Substitutions in a minibinder against archease

The target is the protein archease, from Archaea.

Target sequence: MIMEMYEYFDVTADVGIIARGISIDELFVNSARAVFNVMANLDKIKPVKEVSFEISSNSIEELILDYLTYLLALKDIHGMLFSEFEVGIDDNNFKLRGIARGDEIKEEHEIKTEVKAITYHLMEIKKNKLWEVKFVVDV

Starting binder sequence: MEYIQLLVFKGEIYDLRKDKESRKRIIKEFESEPGAKLKYYAIFSDGSAREIDIINKNGHYEVKVKYISKEEI

Computed backbone of the complex, before any changes:
């Protein structure tokens, strides 16, 4: 059985996301991929420009929420869509160093639905065989 | 859900949808100025908001995200 690194579930009026990763870093990356795949075709976004940043939070759950929320802001601040993500997480201090790569928004990206916000609703991080997070995005 | 997106830079407020040319200029100026601060707001029709504070530490961007409930506005 091939396990998908992210998938979607139905929520009234919005979109539910389940993302997975072998490590906590990959969980963050795959969550970001899932969010941007709601908005456009990831395979069509060339990673030709990059933005780098550092985020500090008070817990791992707050850190992923802050990370995804900031990526949405960057999309609109720079007028870009992202398709490639790197993160390095300092578990001791809940700090994240991140890089997001993508391109200015273009018709070739096959625009689908705008994601307006990441919500606290249903957010839960857990580990079984893989790290997993479940959350909802407002569209 | 309807929302408004704003940038605040050097005390001036810019609407991301209406001020597209200013957006590029402001971002370039922010990135070239060590110590500069940039604020971003997303303000939703229910009165809630997201506030993001960005500080340019000599090319290294430090970010804080805040969640504002409608009771605080």
């Amino acid at each position: 059985m091939i396990m998908e690194m992210y998938e979607y579930f139905d929520v009234t009026a919005d979109v539910g996301i389940i993302a997975r990763g072998i490590s906590i870093d990959e969980l963050f990356v795959n969550s970001a991929r899932a969010v941007f795949n709601v908005m456009a075709n990831l395979d069509k976004i060339k990673p030709v420009k990059e933005v780098s940043f550092e985020i500090s939070s008070n817990s791992i759950e707050e850190l992923i929420l802050d990370y995804l929320t900031y990526l949405l802001a960057l999309k609109d601040i720079h007028g870009m869509l992202f398709s490639e993500f790197e993160v390095g997480i300092d578990d001791n201090n809940f700090k994240l160093r991140g890089i997001a790569r993508g391109d200015e928004i273009k018709e070739e990206h096959e625009i689908k639905t705008e994601v307006k916000a990441i919500t606290y609703h249903l957010m839960e991080i857990k580990k079984n065989k893989l790290w997993e997070v479940k959350f909802v995005v407002d569209v | 859900m309807e929302y408004i997106q704003l940038l605040v830079f050097k005390g001036e407020i810019y609407d991301l949808r209406k001020d597209k040319e200013s957006r590029k200029r402001i971002i370039k100026e922010f990135e070239s100025e060590p110590g500069a601060k940039l604020k971003y707001y997303a303000i939703f029709s229910d009165g809630s908001a997201r506030e993001i504070d960005i500080i340019n530490k000599n090319g290294h961007y430090e970010v804080k995200v805040k969640y504002i409930s409608k009771e605080e506005i």

Every structure and outcome here comes from a model's prediction, and none from an experiment.

Does L7V+Y40F reduce the binder's affinity for the target? In the starting design, our first reference, L7 on strand 1 touches the target's I77, and Y40 on strand 3 rests on the target's helical A73 and I77. Yes, predicted affinity decreases. V7 has no lasting target contact, while F40 keeps the tyrosine's partners and adds the target's D76. The shorter valine or the missing hydroxyl could be responsible.

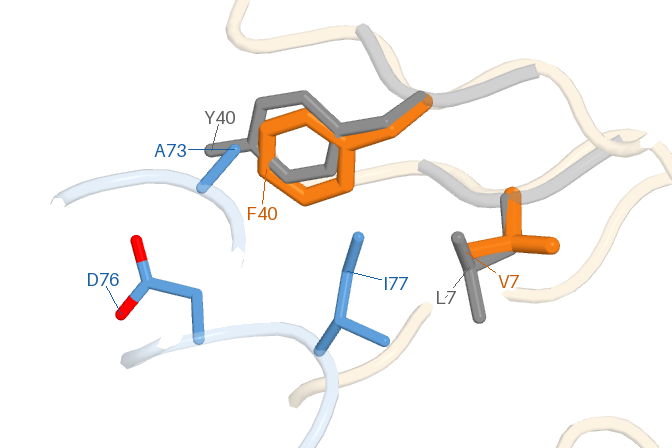
Y40F and L7V beside the target's A73, D76 and I77, with old side chains in gray, new ones in orange and target residues in blue. Each close-up shows one of several predicted models, with close polar atoms joined by dashes; a bond that most other predictions lack is treated as absent in the text.

Would swapping the reference for L7K+Y61K improve our hit? The binder's L7 meets the target's I77, and Y61 on strand 5 touches the target's F53 and pairs backbones with its E54. No, it is a large predicted setback. K7 loses I77. K61 keeps the old contacts and adds backbone bonding to the target's S52, but the binder's K64 leaves the target's S56. Charged lysines may suit these hydrophobic partners poorly, though neither substitution is tested alone.

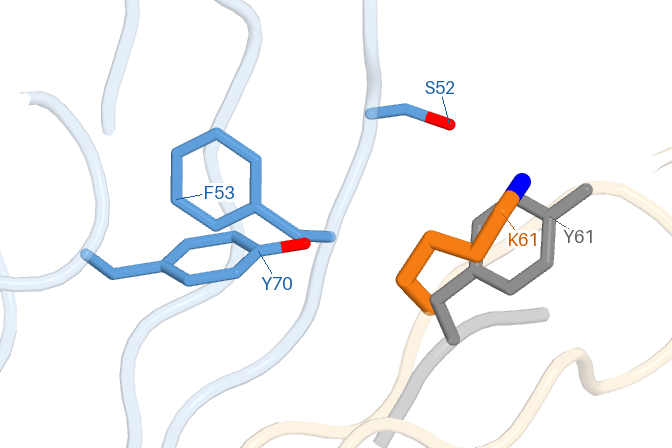
Y61K with the target's S52, F53 and Y70.

Is L16I a gain-of-affinity substitution? L16 sits in a binder loop, against the target's D76. Yes, predicted affinity improves, and this mutant becomes the reference. I16 only grazes D76, and the binder's K64 stops packing against the target's S56, so the contacts do not explain the gain.

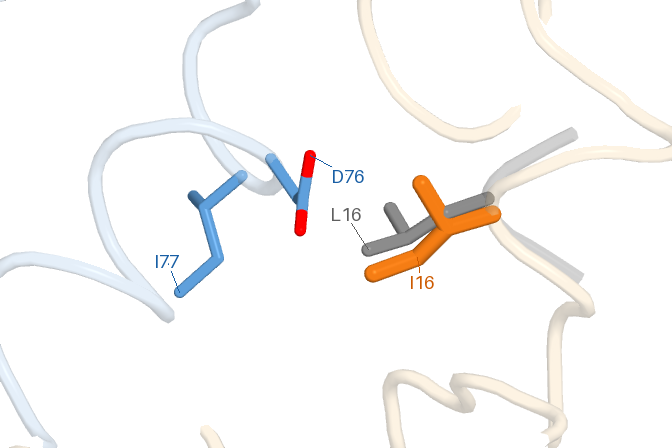
L16I near the target's D76 and I77.

Does V63Y weaken binding? The binder's V63, on strand 5, pairs backbones with the target's E54 and nestles against its I55 and Y70. Yes, modelled affinity falls sharply. Y63 still meets I55 and Y70 and hydrogen-bonds to the backbone of the target's D66, but the E54 pairing is gone. The binder shifts, losing hydrogen bonds from its M1 and Q5 to the target's K116 and D76. The ring is probably too bulky for a site where the two strands must lie close.

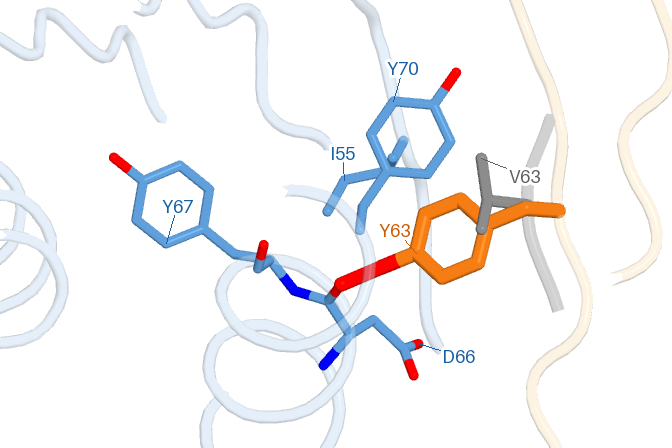
V63Y, with the old binder laid onto the new pose, beside the target's I55, D66, Y67 and Y70.

Would Y40L give us a better hit than the reference? The binder's Y40 covers the target's A73 and I77. No, the prediction is much worse. L40 touches the same residues, but the binder's L7 and I52 lose the target's I77 and T69, respectively. A broad ring may support the neighboring packing in a way leucine cannot.

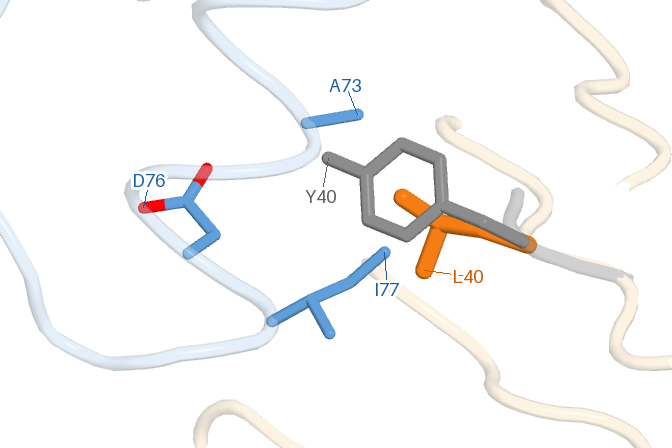
Y40L against the target's A73, D76 and I77.

Does Y61A+E62L gain affinity? The binder's Y61 touches the target's F53 and pairs with its E54 backbone, while the binder's E62 puts a negative charge near that same acidic E54. Yes, computed affinity improves, and this is the new reference. A61 keeps the old contacts and adds backbone bonding to the target's S52, which the binder's H60 now also hydrogen-bonds. L62 lies against E54. Relief of charge repulsion and longer strand pairing are both plausible causes, and the credit belongs to the pair.

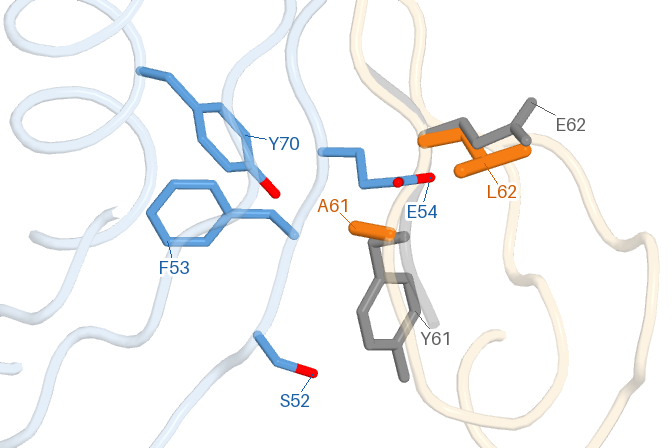
Y61A and E62L with the target's S52, F53, E54 and Y70.

Does Q5G+A61G reduce affinity? Q5, on binder strand 1, hydrogen-bonds to the target's D76, and A61 touches the target's F53 while pairing with its S52 and E54. No, predicted affinity holds about steady, and the reference stays. G5 loses D76, and G61 loses F53 but keeps the backbone bonds, which need no side chain. The binder's Y3 now bonds to D76 and its E2 forms a salt bridge with the target's K116, perhaps compensating.

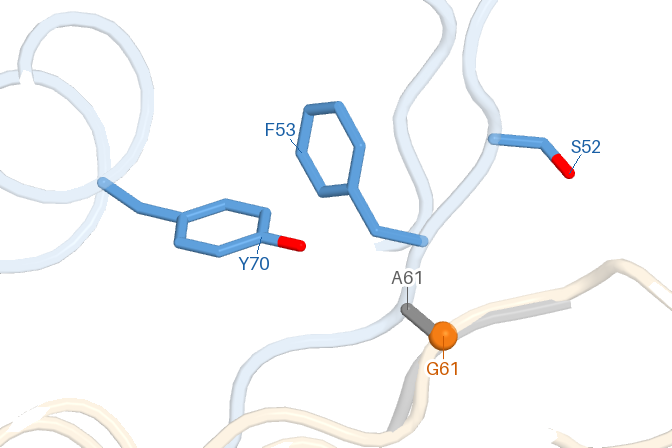
A61G beside the target's S52, F53 and Y70.

Would switching to H60N improve our hit? H60, on binder strand 5, hydrogen-bonds to the target's S52 and lies along its S52, F53 and E54. No, it is predicted to be a lateral change. N60 packs only against F53, but keeps the S52 bond and adds one to the F53 backbone. Polar bonding may offset the smaller contact surface.

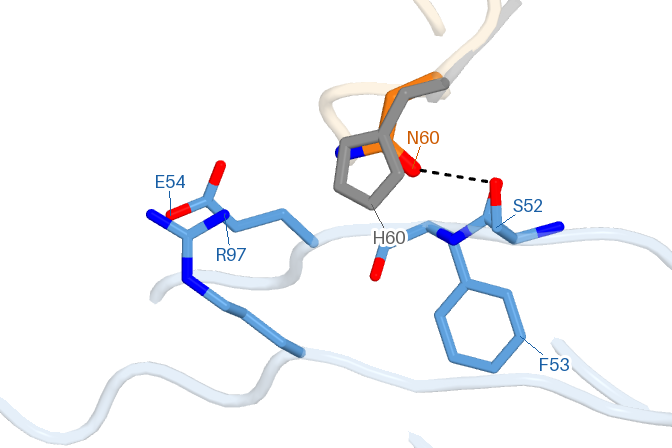
H60N with the target's S52, F53, E54 and R97.

Is Y40W a gain-of-affinity substitution? The binder's Y40 lies over the target's A73 and I77. No, modelled affinity is essentially unchanged. W40 covers the same residues, and the binder's R23 gains a hydrogen bond to the I77 backbone. Given the leucine result, the site seems to favor a broad ring, with no reward for extra size.

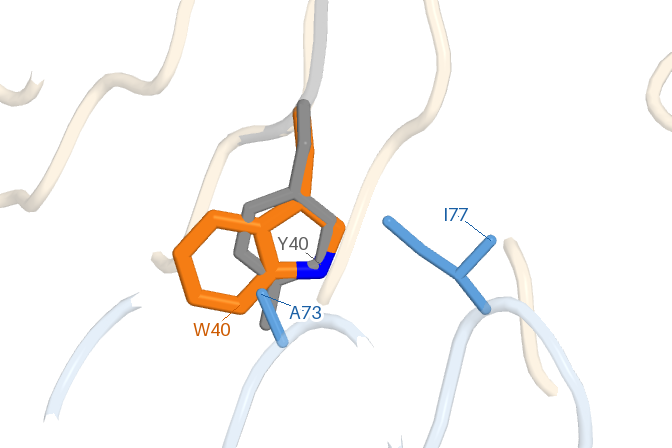
Y40W against the target's A73 and I77.

Does L7P+R17I lower affinity? The binder's L7 contacts the target's I77, while its loop residue R17 has no consistent partner on the target. Yes, predicted affinity drops steeply. Neither P7 nor I17 holds a target contact. Proline lacks a backbone NH and may distort strand 1 as well as giving up I77, although R17I could contribute.

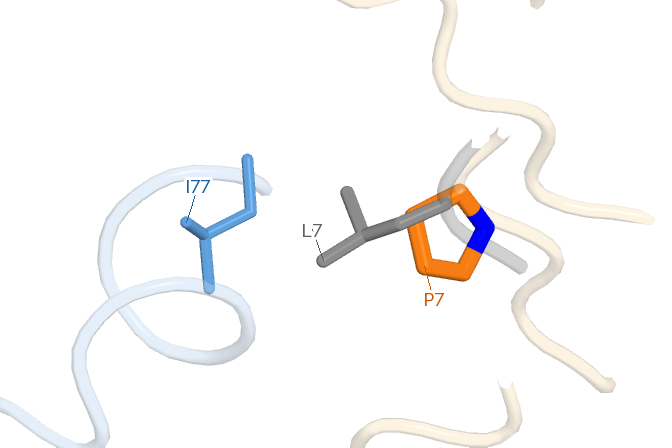
L7P near the target's I77.

Would Y40F+L62F improve on the reference? The binder's Y40 meets the target's A73 and I77, and its L62 meets the target's E54. No, it is a predicted setback. F40 again adds the target's D76, and F62 stays on E54, so the contacts offer no clear reason. Both mutants containing Y40F fare worse, which casts suspicion on it without isolating it.

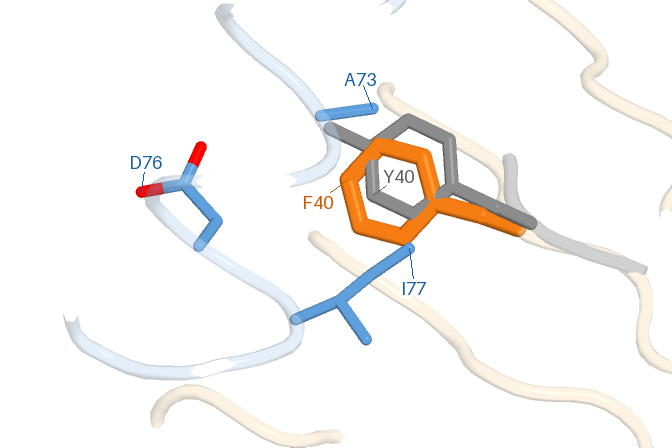
Y40F beside the target's A73, D76 and I77.

Does L62Q raise affinity? The binder's L62 rests against the target's E54. No, computed affinity stays about the same. Q62 keeps that contact and adds a hydrogen bond to E54. Since leucine and glutamine do equally well, avoiding a negative charge may matter more here than being hydrophobic.

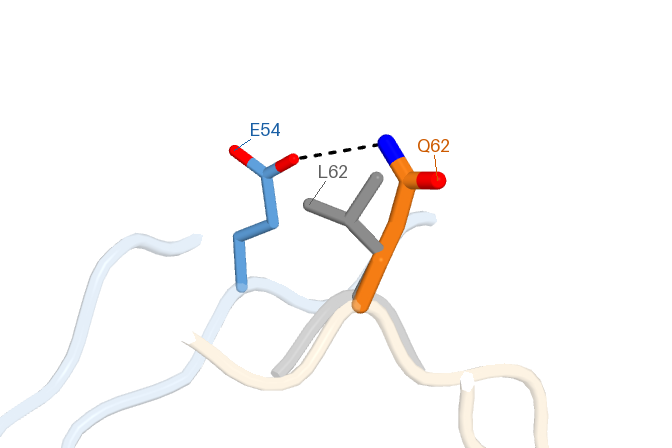
L62Q next to the target's E54.

Does I52W cost affinity? I52, on binder strand 4, fits against the target's helix at T69 and Y70. Yes, the predicted loss is large. W52 keeps these partners and reaches the target's A73, but the binder's Y3, L7 and F44 lose packing with the target's E114, I77 and K116, respectively. The big indole probably acts as a wedge, loosening contacts farther along the sheet.

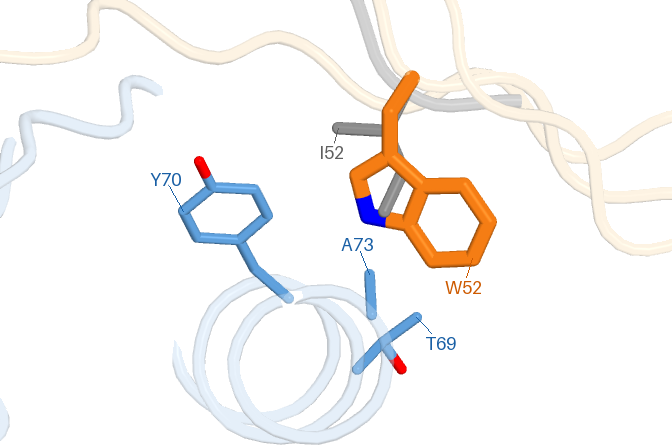
I52W against the target's T69, Y70 and A73.

Would trading the reference for Q5D improve our hit? The binder's Q5 touches and hydrogen-bonds to the target's D76. No, the model predicts a sideways move. D5 gives up the bond and puts like charges together, but the binder's Y3 and R17 now engage D76 through a hydrogen bond and a salt bridge. As with glycine here, other residues appear to make up the difference.

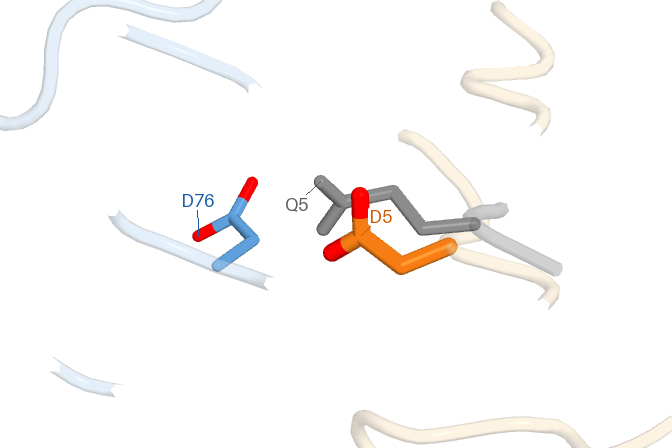
Q5D beside the target's D76.

Does F44Y+H60F gain affinity? F44, on binder strand 3, lies on the target's K116 and A117, and the binder's H60 contacts the target's S52, F53 and E54. No, expected affinity is about level. Y44 adds a hydrogen bond to the K116 backbone, while F60 loses the hydrogen bond to S52 and reaches the target's R97. The effects may cancel, or both may be small.

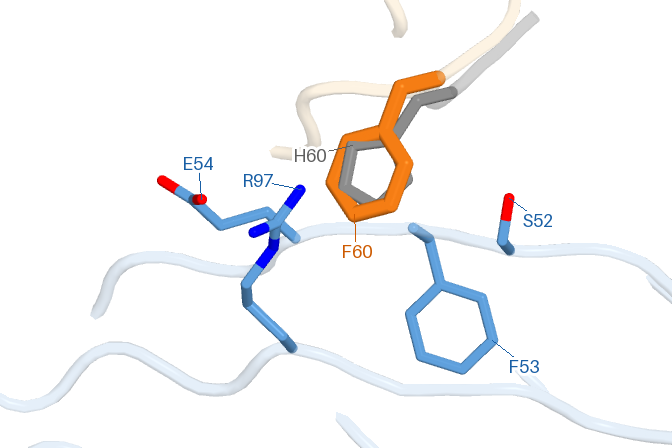
H60F with the target's S52, F53, E54 and R97.

Does I27V reduce affinity? I27, on the binder's helix, touches the target's I77. No, predicted affinity increases, and this mutant becomes the reference. V27 still meets I77, and the binder's R23 now hydrogen-bonds to the backbone of the target's I77 and H78. The smaller side chain may let the helix settle closer. Those bonds also appear with H60N without a gain, so they are unlikely to be the whole explanation.

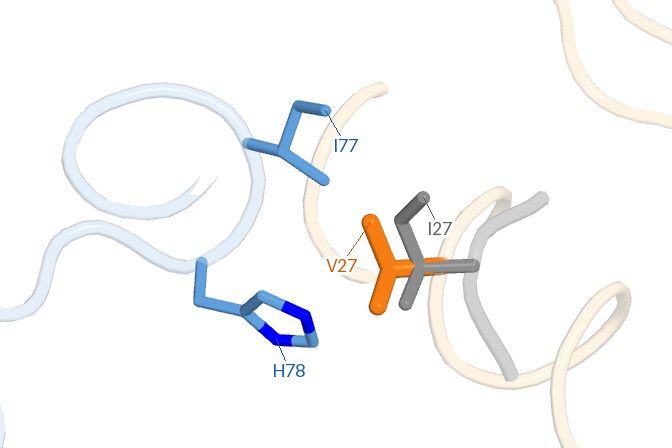
I27V near the target's I77 and H78.

The best design overall carries L16I+I27V+Y61A+E62L. It is predicted to bind far better than the start, with a confidently modelled interface.

Final binder sequence: MEYIQLLVFKGEIYDIRKDKESRKRIVKEFESEPGAKLKYYAIFSDGSAREIDIINKNGHALVKVKYISKEEI

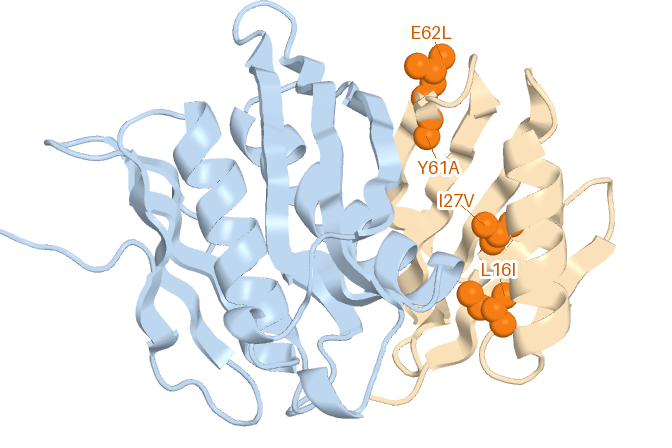
The final complex, with the target in pale blue, the binder in pale orange and side chains that differ from the start as orange spheres.

What does this target want from a binder? The predictions favor backbone pairing between binder positions 61 and 63 and the target's S52 and E54, with a small residue at 61, uncharged leucine or glutamine at 62, and compact valine at 63. Against the target's helix, they favor isoleucine at binder position 52, tyrosine or tryptophan at 40, valine at 27 and isoleucine at 16. Leucine at 7 is the safest choice, though it is only ever replaced alongside another residue.

Binder positions 5, 44 and 60 appear more tolerant. The binder's Y3 on the target's E114 and K116, and its V65 and Y67 around the target's D66, also form part of the interface but are never varied. The predictions argue most clearly against bulky rings at 52 or 63 and leucine at 40, and more tentatively against phenylalanine at 40, proline or lysine at 7, and an acid at 62.